Scientist: The target is MobC, a plasmid mobilization relaxosome protein from Helicobacter.

Target sequence: MKKDNFLIFRLNTKDLEKITQDSKKLNLTKSQLLRLYIHNKKLSATLATFAKNVEFNNAMLNELSRIAGNINQIAYRLNIDSTTNLDSINEFKKEAMQTKKIFALMAQNIKESNKKLDNLKG

Starting minibinder: MSEEDIEELRELVEELIVRLDEIKKDNGFSEEERESTARSLRSKARFDEKDPKSAIKSFVGLFAEIVALAVEAFRLFNRKLLL

Every structure and binding outcome here is computed, not measured.

Binder F77 rests against the target's I110 and S113, and binder L81 against its N53 and V54. Could F77Y with L81M give a tighter predicted hold?

Colleague: No, a looser one. Y77 only grazes the target, M81 shifts to its F50, and binder N78 loses a hydrogen bond to target N57. The end of the binder's third helix seems less well seated, though either mutation could be responsible.

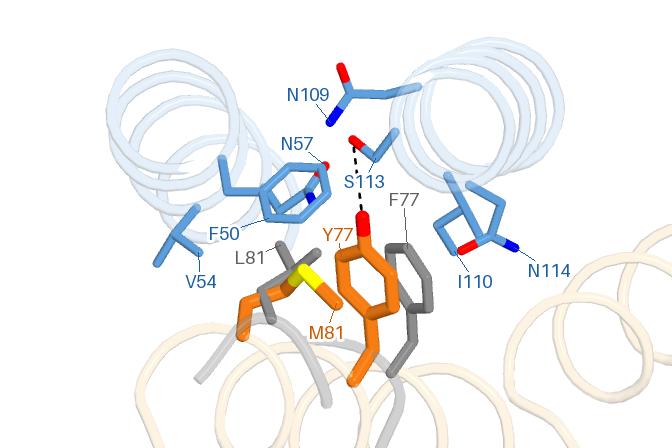
L81M and F77Y near target F50, V54, I110 and S113, with old side chains gray, new ones orange and target residues blue. Only one of the repeated predictions is pictured each time, with dashes for its possible hydrogen bonds; the text counts only contacts that most of the models share.

Scientist: Binder L12, in the first helix, touches target M97. If we make L12Y alongside L81M, do we lose predicted affinity?

Colleague: Yes, it falls. Y12 adds contact with target A96 and K100, but M81 again leaves target N53 and V54 for F50. That shared mutation is a suspect, though it is never tested alone.

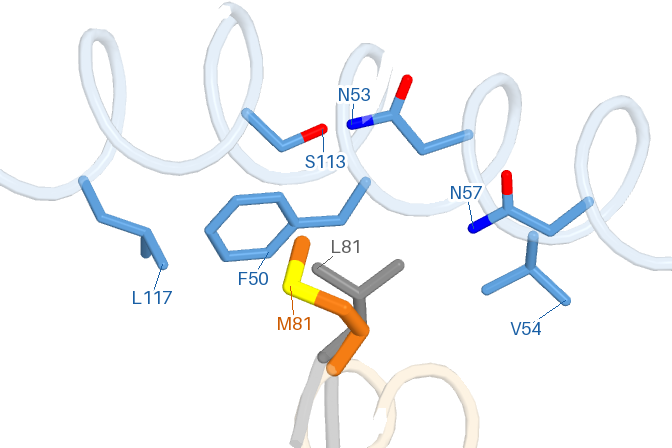
L81M near target F50, N53 and V54.

Scientist: Binder L20 skims target F103, while F74, in the third helix, lies against the target's N57, L61, M106 and I110. What do L20A and F74L do to predicted affinity?

Colleague: They reduce it. A20 stays marginal, and L74 no longer reaches target I110. Leucine may be too small to span the site that the ring fills.

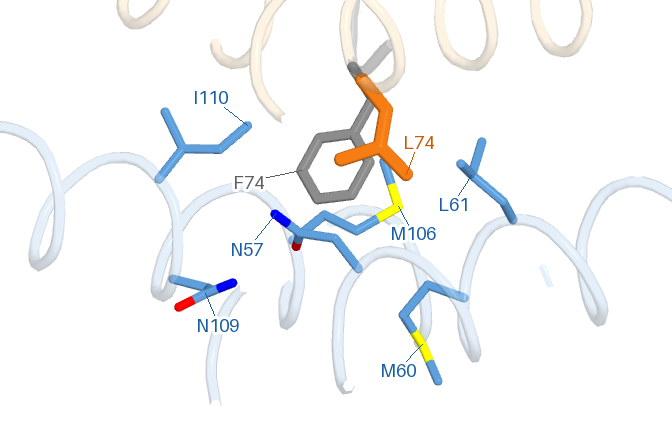
F74L among target N57, L61, M106 and I110.

Scientist: Binder D26 contacts target I110 and K111, with a backbone hydrogen bond to N114. Binder K53 hydrogen-bonds to the backbone of target L78 and D81, and through its own backbone to T84. Is D26Q with K53L an improvement or a liability?

Colleague: Neither, it is predicted to be neutral. Q26 keeps the aspartate's contacts, while L53 trades those hydrogen bonds for contact with target S82. The lysine's bonds appear dispensable, and the parent sequence stays.

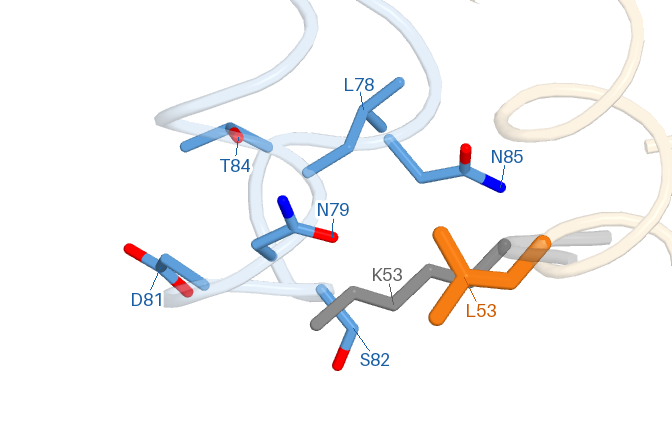
K53L near target L78, D81, S82 and T84.

Scientist: Binder L16 sits against target T99, K100 and F103. Could L16Y, with F77W beside target I110 and S113, tighten the hold?

Colleague: No, the modelled hold is looser. Y16 hydrogen-bonds to the backbone of target A96, and W77 adds target N57 and N109. Yet binder D26 loses target I110, so the larger rings may gain contacts at their neighbours' expense.

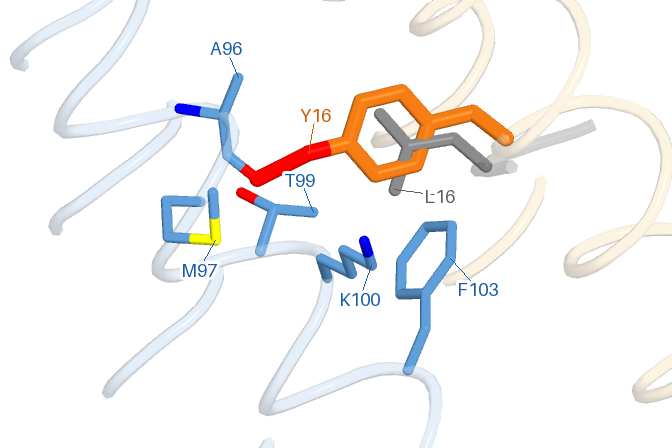
L16Y near target A96, T99, K100 and F103.

Scientist: Binder P52, in the third helix, just brushes target T84. If we combine P52I with L81I, by target N53 and V54, do we lose affinity?

Colleague: Yes, predicted affinity drops. I52 finds no lasting partner, and I81 merely grazes target L26 and F50. Both replacements for L81 give up the leucine's contacts, which suggests its shape matters.

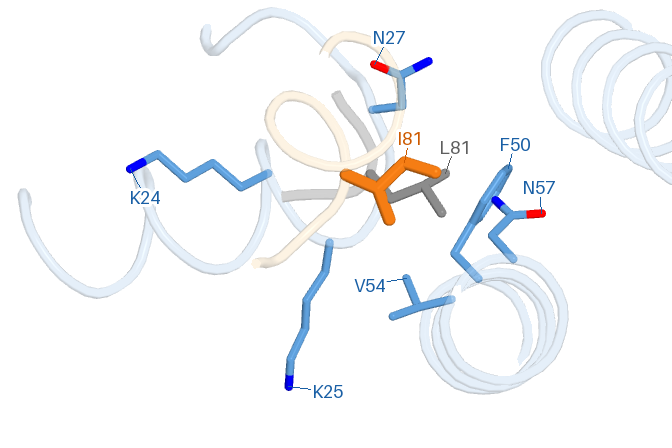
L81I near target F50, V54 and N57, with the old binder laid onto the new pose.

Scientist: Return to binder L16, against target F103, and K53, bonded to the backbone of target L78 and D81. What does L16Y with K53N do to affinity?

Colleague: It lowers it in the prediction. Y16 hydrogen-bonds to the backbone of target A96 and K100, and N53 to that of S82 and T84. However, binder I23 loses target A107 and binder F59 loses target F92. The new bonds may not repay the lost packing.

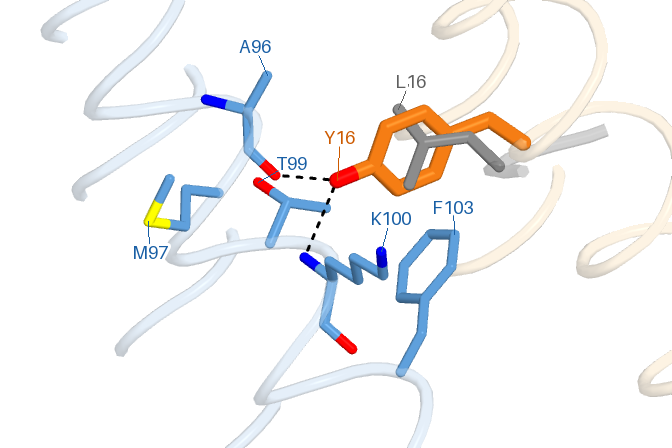
L16Y beside target A96, K100 and F103.

Scientist: Binder I23 touches target F103, M106 and A107. Binder F63, midway along the third helix, is surrounded by target I67, I71, F92, E95, A96 and T99. Does I23L with F63I help or hurt?

Colleague: It is predicted to hurt badly. No reliable bound structure emerges, so there are no new contacts to read. Isoleucine branches next to the backbone and might fit poorly at 63, but I23L could equally be the cause.

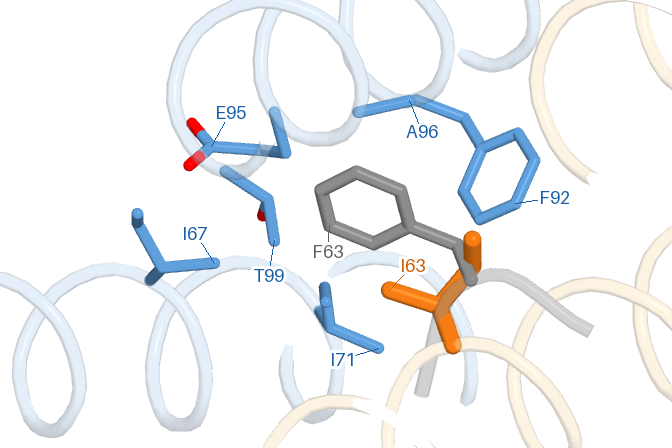
F63I among target I67, I71, F92, A96 and T99.

Scientist: Binder N78 hydrogen-bonds to target N57 and N58. Could N78H, with P52N at the faint contact with target T84, give a firmer hold?

Colleague: No, a weaker one is expected. N52 has no stable contact. H78 keeps a bond to target N57 and touches V54, but loses N58. The small amide may suit those asparagines better, though losing the proline could also matter.

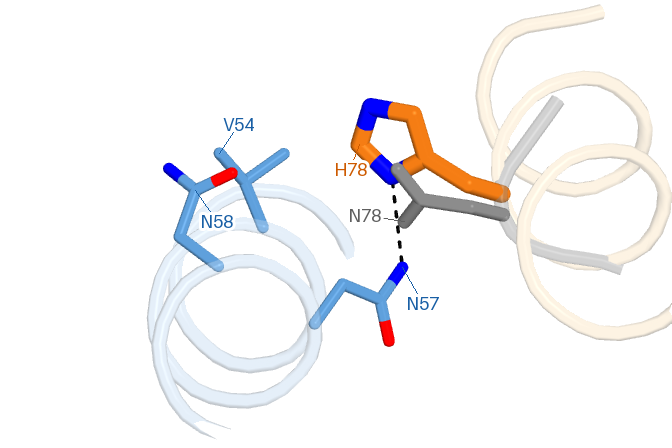
N78H near target V54, N57 and N58.

Scientist: Binder M1 touches target I89, and E15, in the first helix, forms a salt bridge with target K100. Do M1L and E15R cost affinity?

Colleague: Yes, computed affinity falls. L1 keeps target I89 and adds N85, while R15 hardly meets K100. Replacing attraction with like charge could contribute, but this pair cannot establish that.

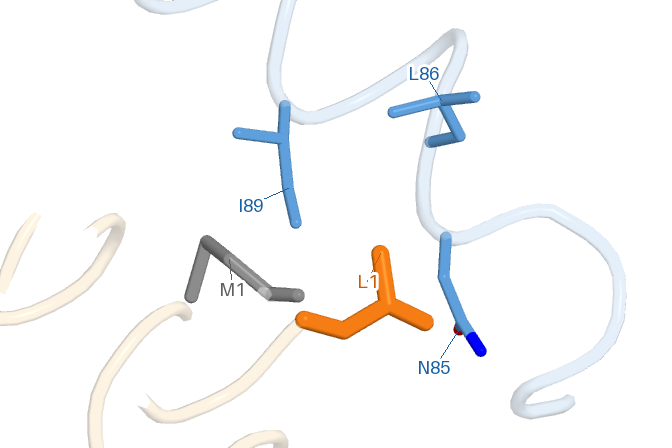
M1L near target N85, L86 and I89.

Scientist: What happens to affinity with L20P, at the fringe of target F103, and F74Q, where the ring meets target L61, M106 and I110?

Colleague: The prediction is a steep fall, with no trustworthy pose. Proline tends to break the middle of a helix, and glutamine puts a polar group into a largely hydrophobic site. Either could suffice.

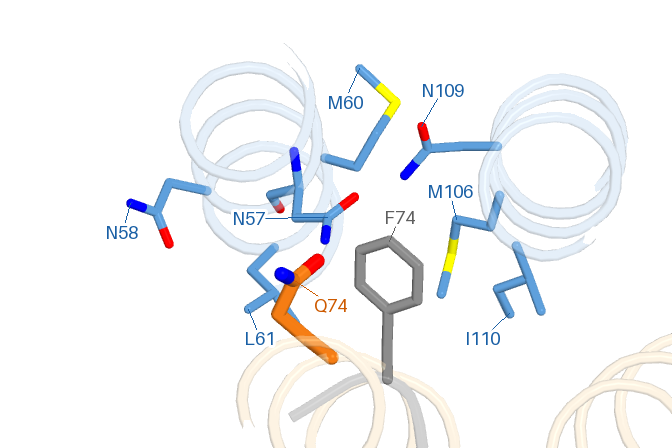
F74Q near target L61, M106 and I110, with the mutant laid onto the earlier design's pose.

Scientist: Take binder E15 again, paired with target K100, and D26, against target I110 and K111. Is E15K with D26N a benefit or a liability?

Colleague: Neither, predicted binding is about the same, and the parent sequence stays. K15 lies against target K100 despite the like charge, while N26 hydrogen-bonds to the backbone of target A107. Unless that compensates, the salt bridge matters little, which weakens the charge explanation for E15R.

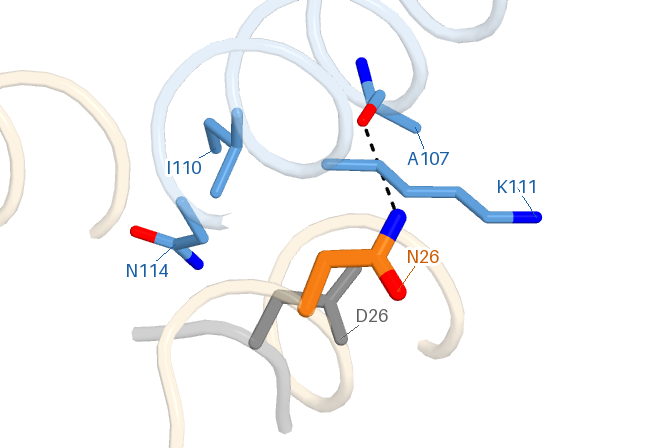
D26N near target A107, I110, K111 and N114.

Scientist: Binder L20 and A64 only skim target F103 and I71, respectively. Could L20K with A64G tighten the hold?

Colleague: No, the predicted hold loosens. K20 stays peripheral and G64 has no steady partner. Such minor contacts explain little, but glycine destabilizes helices, and L20 may support the binder's own fold.

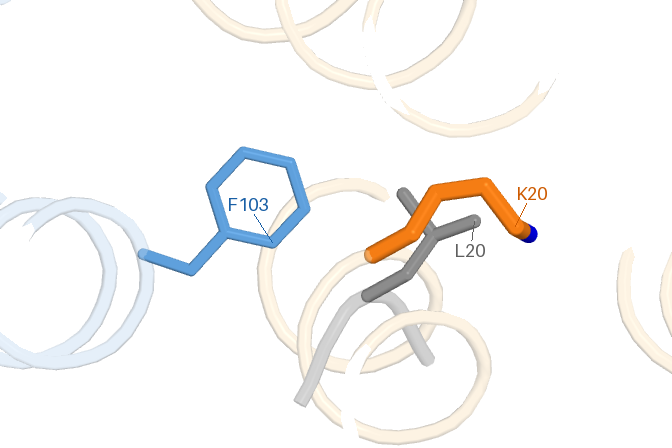
L20K near target F103.

Scientist: Binder L83, at the chain's end, has no regular target contact. If we pair L83F with L20F, beside target F103, do we lose affinity?

Colleague: Yes, the predicted loss is large. F20 still only skims target F103, and F83 grazes target K24. Binder R75 loses target L61 and binder K53 loses some hydrogen bonds, but the contacts don't account for so big a drop.

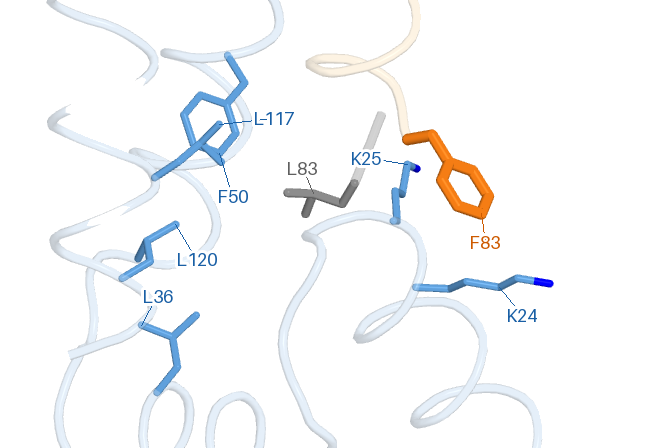
L83F near target K24, K25 and F50.

Scientist: Binder V71 touches target L61 and L64, next to F74 against target N57, L61, M106 and I110. What do V71M and F74Y do to affinity?

Colleague: They leave predicted affinity about where it is, so neither is carried forward. M71 adds target S65. Y74 keeps the ring's contacts and hydrogen-bonds to target N57 and N109. The hydroxyl appears to fit, without a net gain in this pairing.

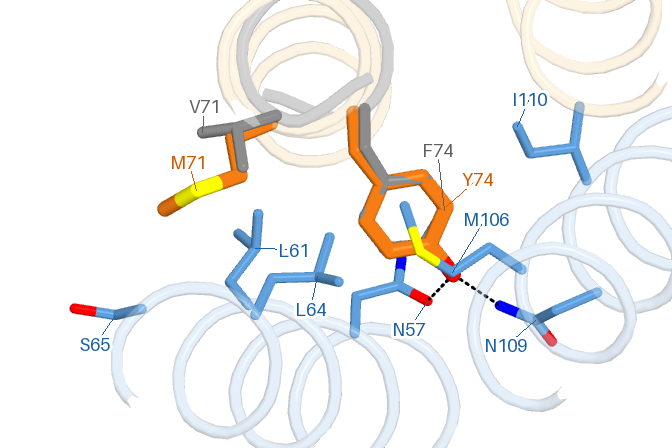
F74Y and V71M near target N57, L61, L64, S65 and N109.

Scientist: Binder D26 meets target I110, K111 and N114, and F63 fills the site around target I71, F92 and A96. Does D26E with F63L improve binding, or is it a liability?

Colleague: It improves predicted binding, and this mutant becomes the parent sequence. E26 keeps the same partners. L63 gives up target I67 but retains the rest, and binder L16 now reaches target A96. Leucine may let the helices settle more snugly, though the credit cannot be divided between the mutations.

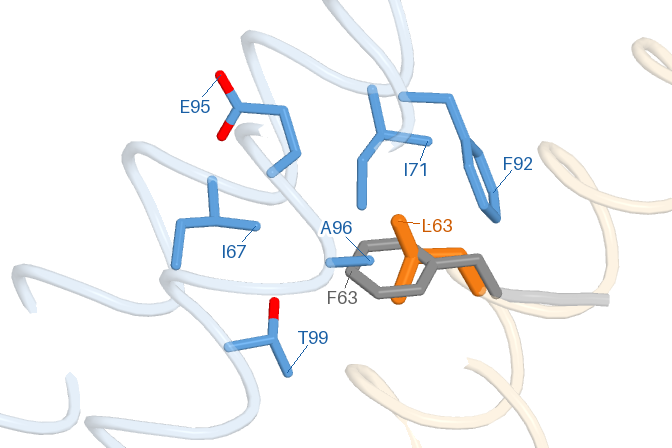
F63L among target I67, I71, F92, A96 and T99.

Scientist: In this parent sequence, L12 touches target K93, and F74 still meets target N57, L61, M106 and I110. Could L12A with F74Y give a tighter hold?

Colleague: Yes, the modelled hold is tighter, and both mutations join the parent sequence. A12 only brushes target F92 and A96. Y74 again bonds to target N57 and N109, and adds M60. Since F74Y was neutral alongside V71M, the gain may depend on the smaller residue at 12, on keeping V71, or on the changed background.

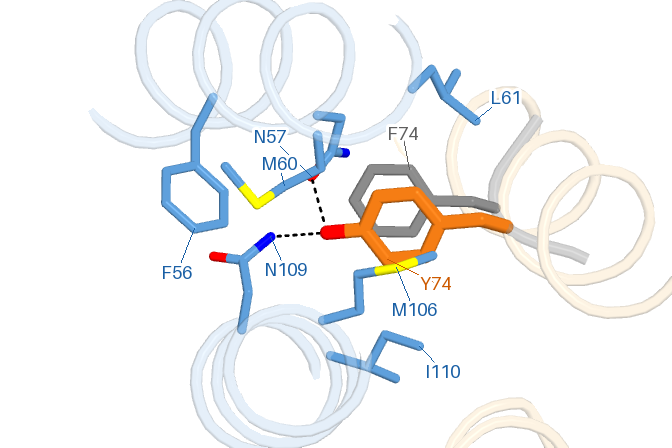
F74Y near target N57, M60, M106 and N109.

Scientist: Binder M1 touches target I89, and A70, in the third helix, faces target F103. If we make M1L and A70V, do we lose affinity?

Colleague: Yes, predicted affinity falls sharply. L1 keeps its contact. V70 reaches target M106, while binder I23 loses that residue and binder Y74 loses target M60. Valine may crowd a tight junction, although M1L also featured in an earlier weaker mutant.

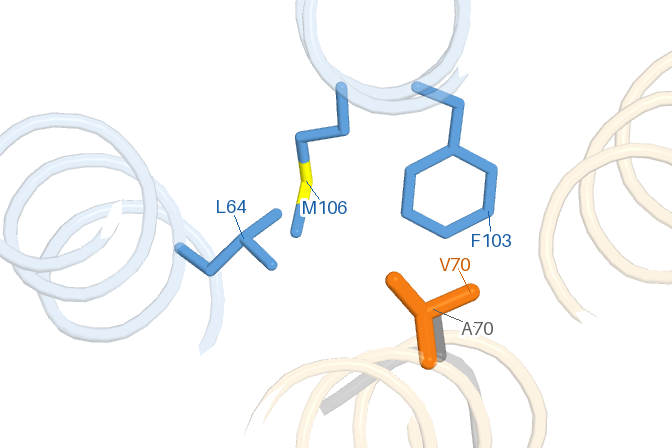
A70V near target L64, F103 and M106.

Scientist: Binder L63 now contacts target I71, F92 and A96, and V71 contacts target L61 and L64. What do L63A and V71L do to affinity?

Colleague: They are predicted to reduce it. A63 retains only target F92, L71 retains only target L64, and binder L16 loses target A96 and F103. Alanine probably leaves the central site underfilled.

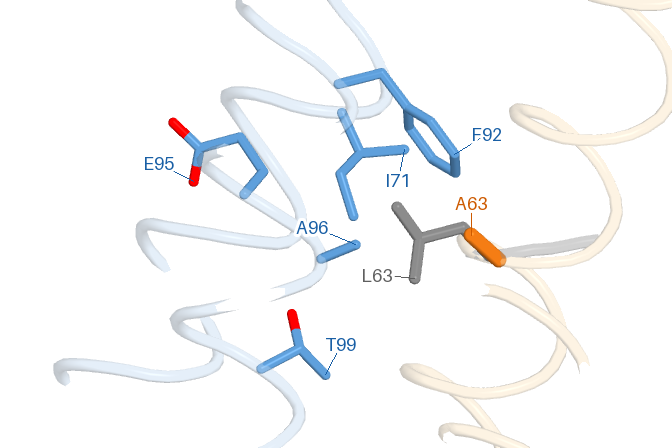
L63A among target I71, F92, A96 and T99.

Scientist: Which design comes out best overall?

Colleague: The one carrying L12A, D26E, F63L and F74Y. It is predicted to bind far better than the start, with a confidently modelled interface.

Final sequence: MSEEDIEELREAVEELIVRLDEIKKENGFSEEERESTARSLRSKARFDEKDPKSAIKSFVGLLAEIVALAVEAYRLFNRKLLL

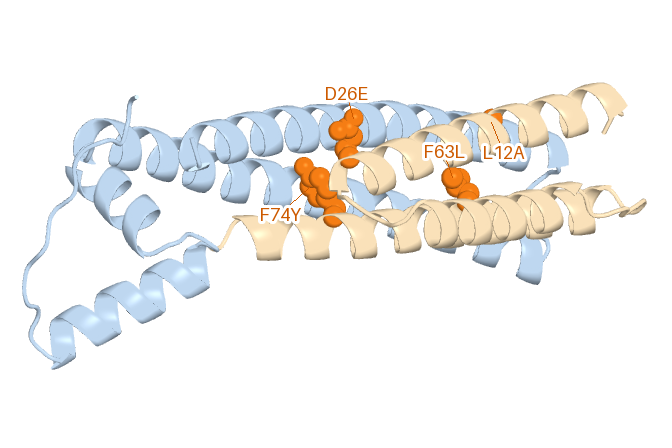
The whole final complex, with the target pale blue, the binder pale orange and side chains that differ from the start as orange spheres.

Scientist: So what does this target want from a binder?

Colleague: The predictions favor a well-fitted hydrophobic face across the binder's first and third helices. That means leucine at 63 against target I71, F92 and A96, with L16, I23, I66 and a small A70 around target F103, and V71 against target L61. Position 74 suits an aromatic ring, with tyrosine able to reach target N57 and N109. Beyond it, they favor keeping F77, N78 and L81.

The best design also has alanine at 12 and glutamate at 26, though 26 tolerates amides too. The salt bridge at 15 and the lysine's hydrogen bonds at 53 look negotiable.

Since mutations always come in pairs, the warnings are inferences. The predictions argue against tyrosine at 16, replacing L20, isoleucine or alanine at 63, extra bulk at 70 or 77, non-aromatic residues at 74, and proline or glycine in mid-helix. Added contacts seem to be worth little when they displace the packing nearby.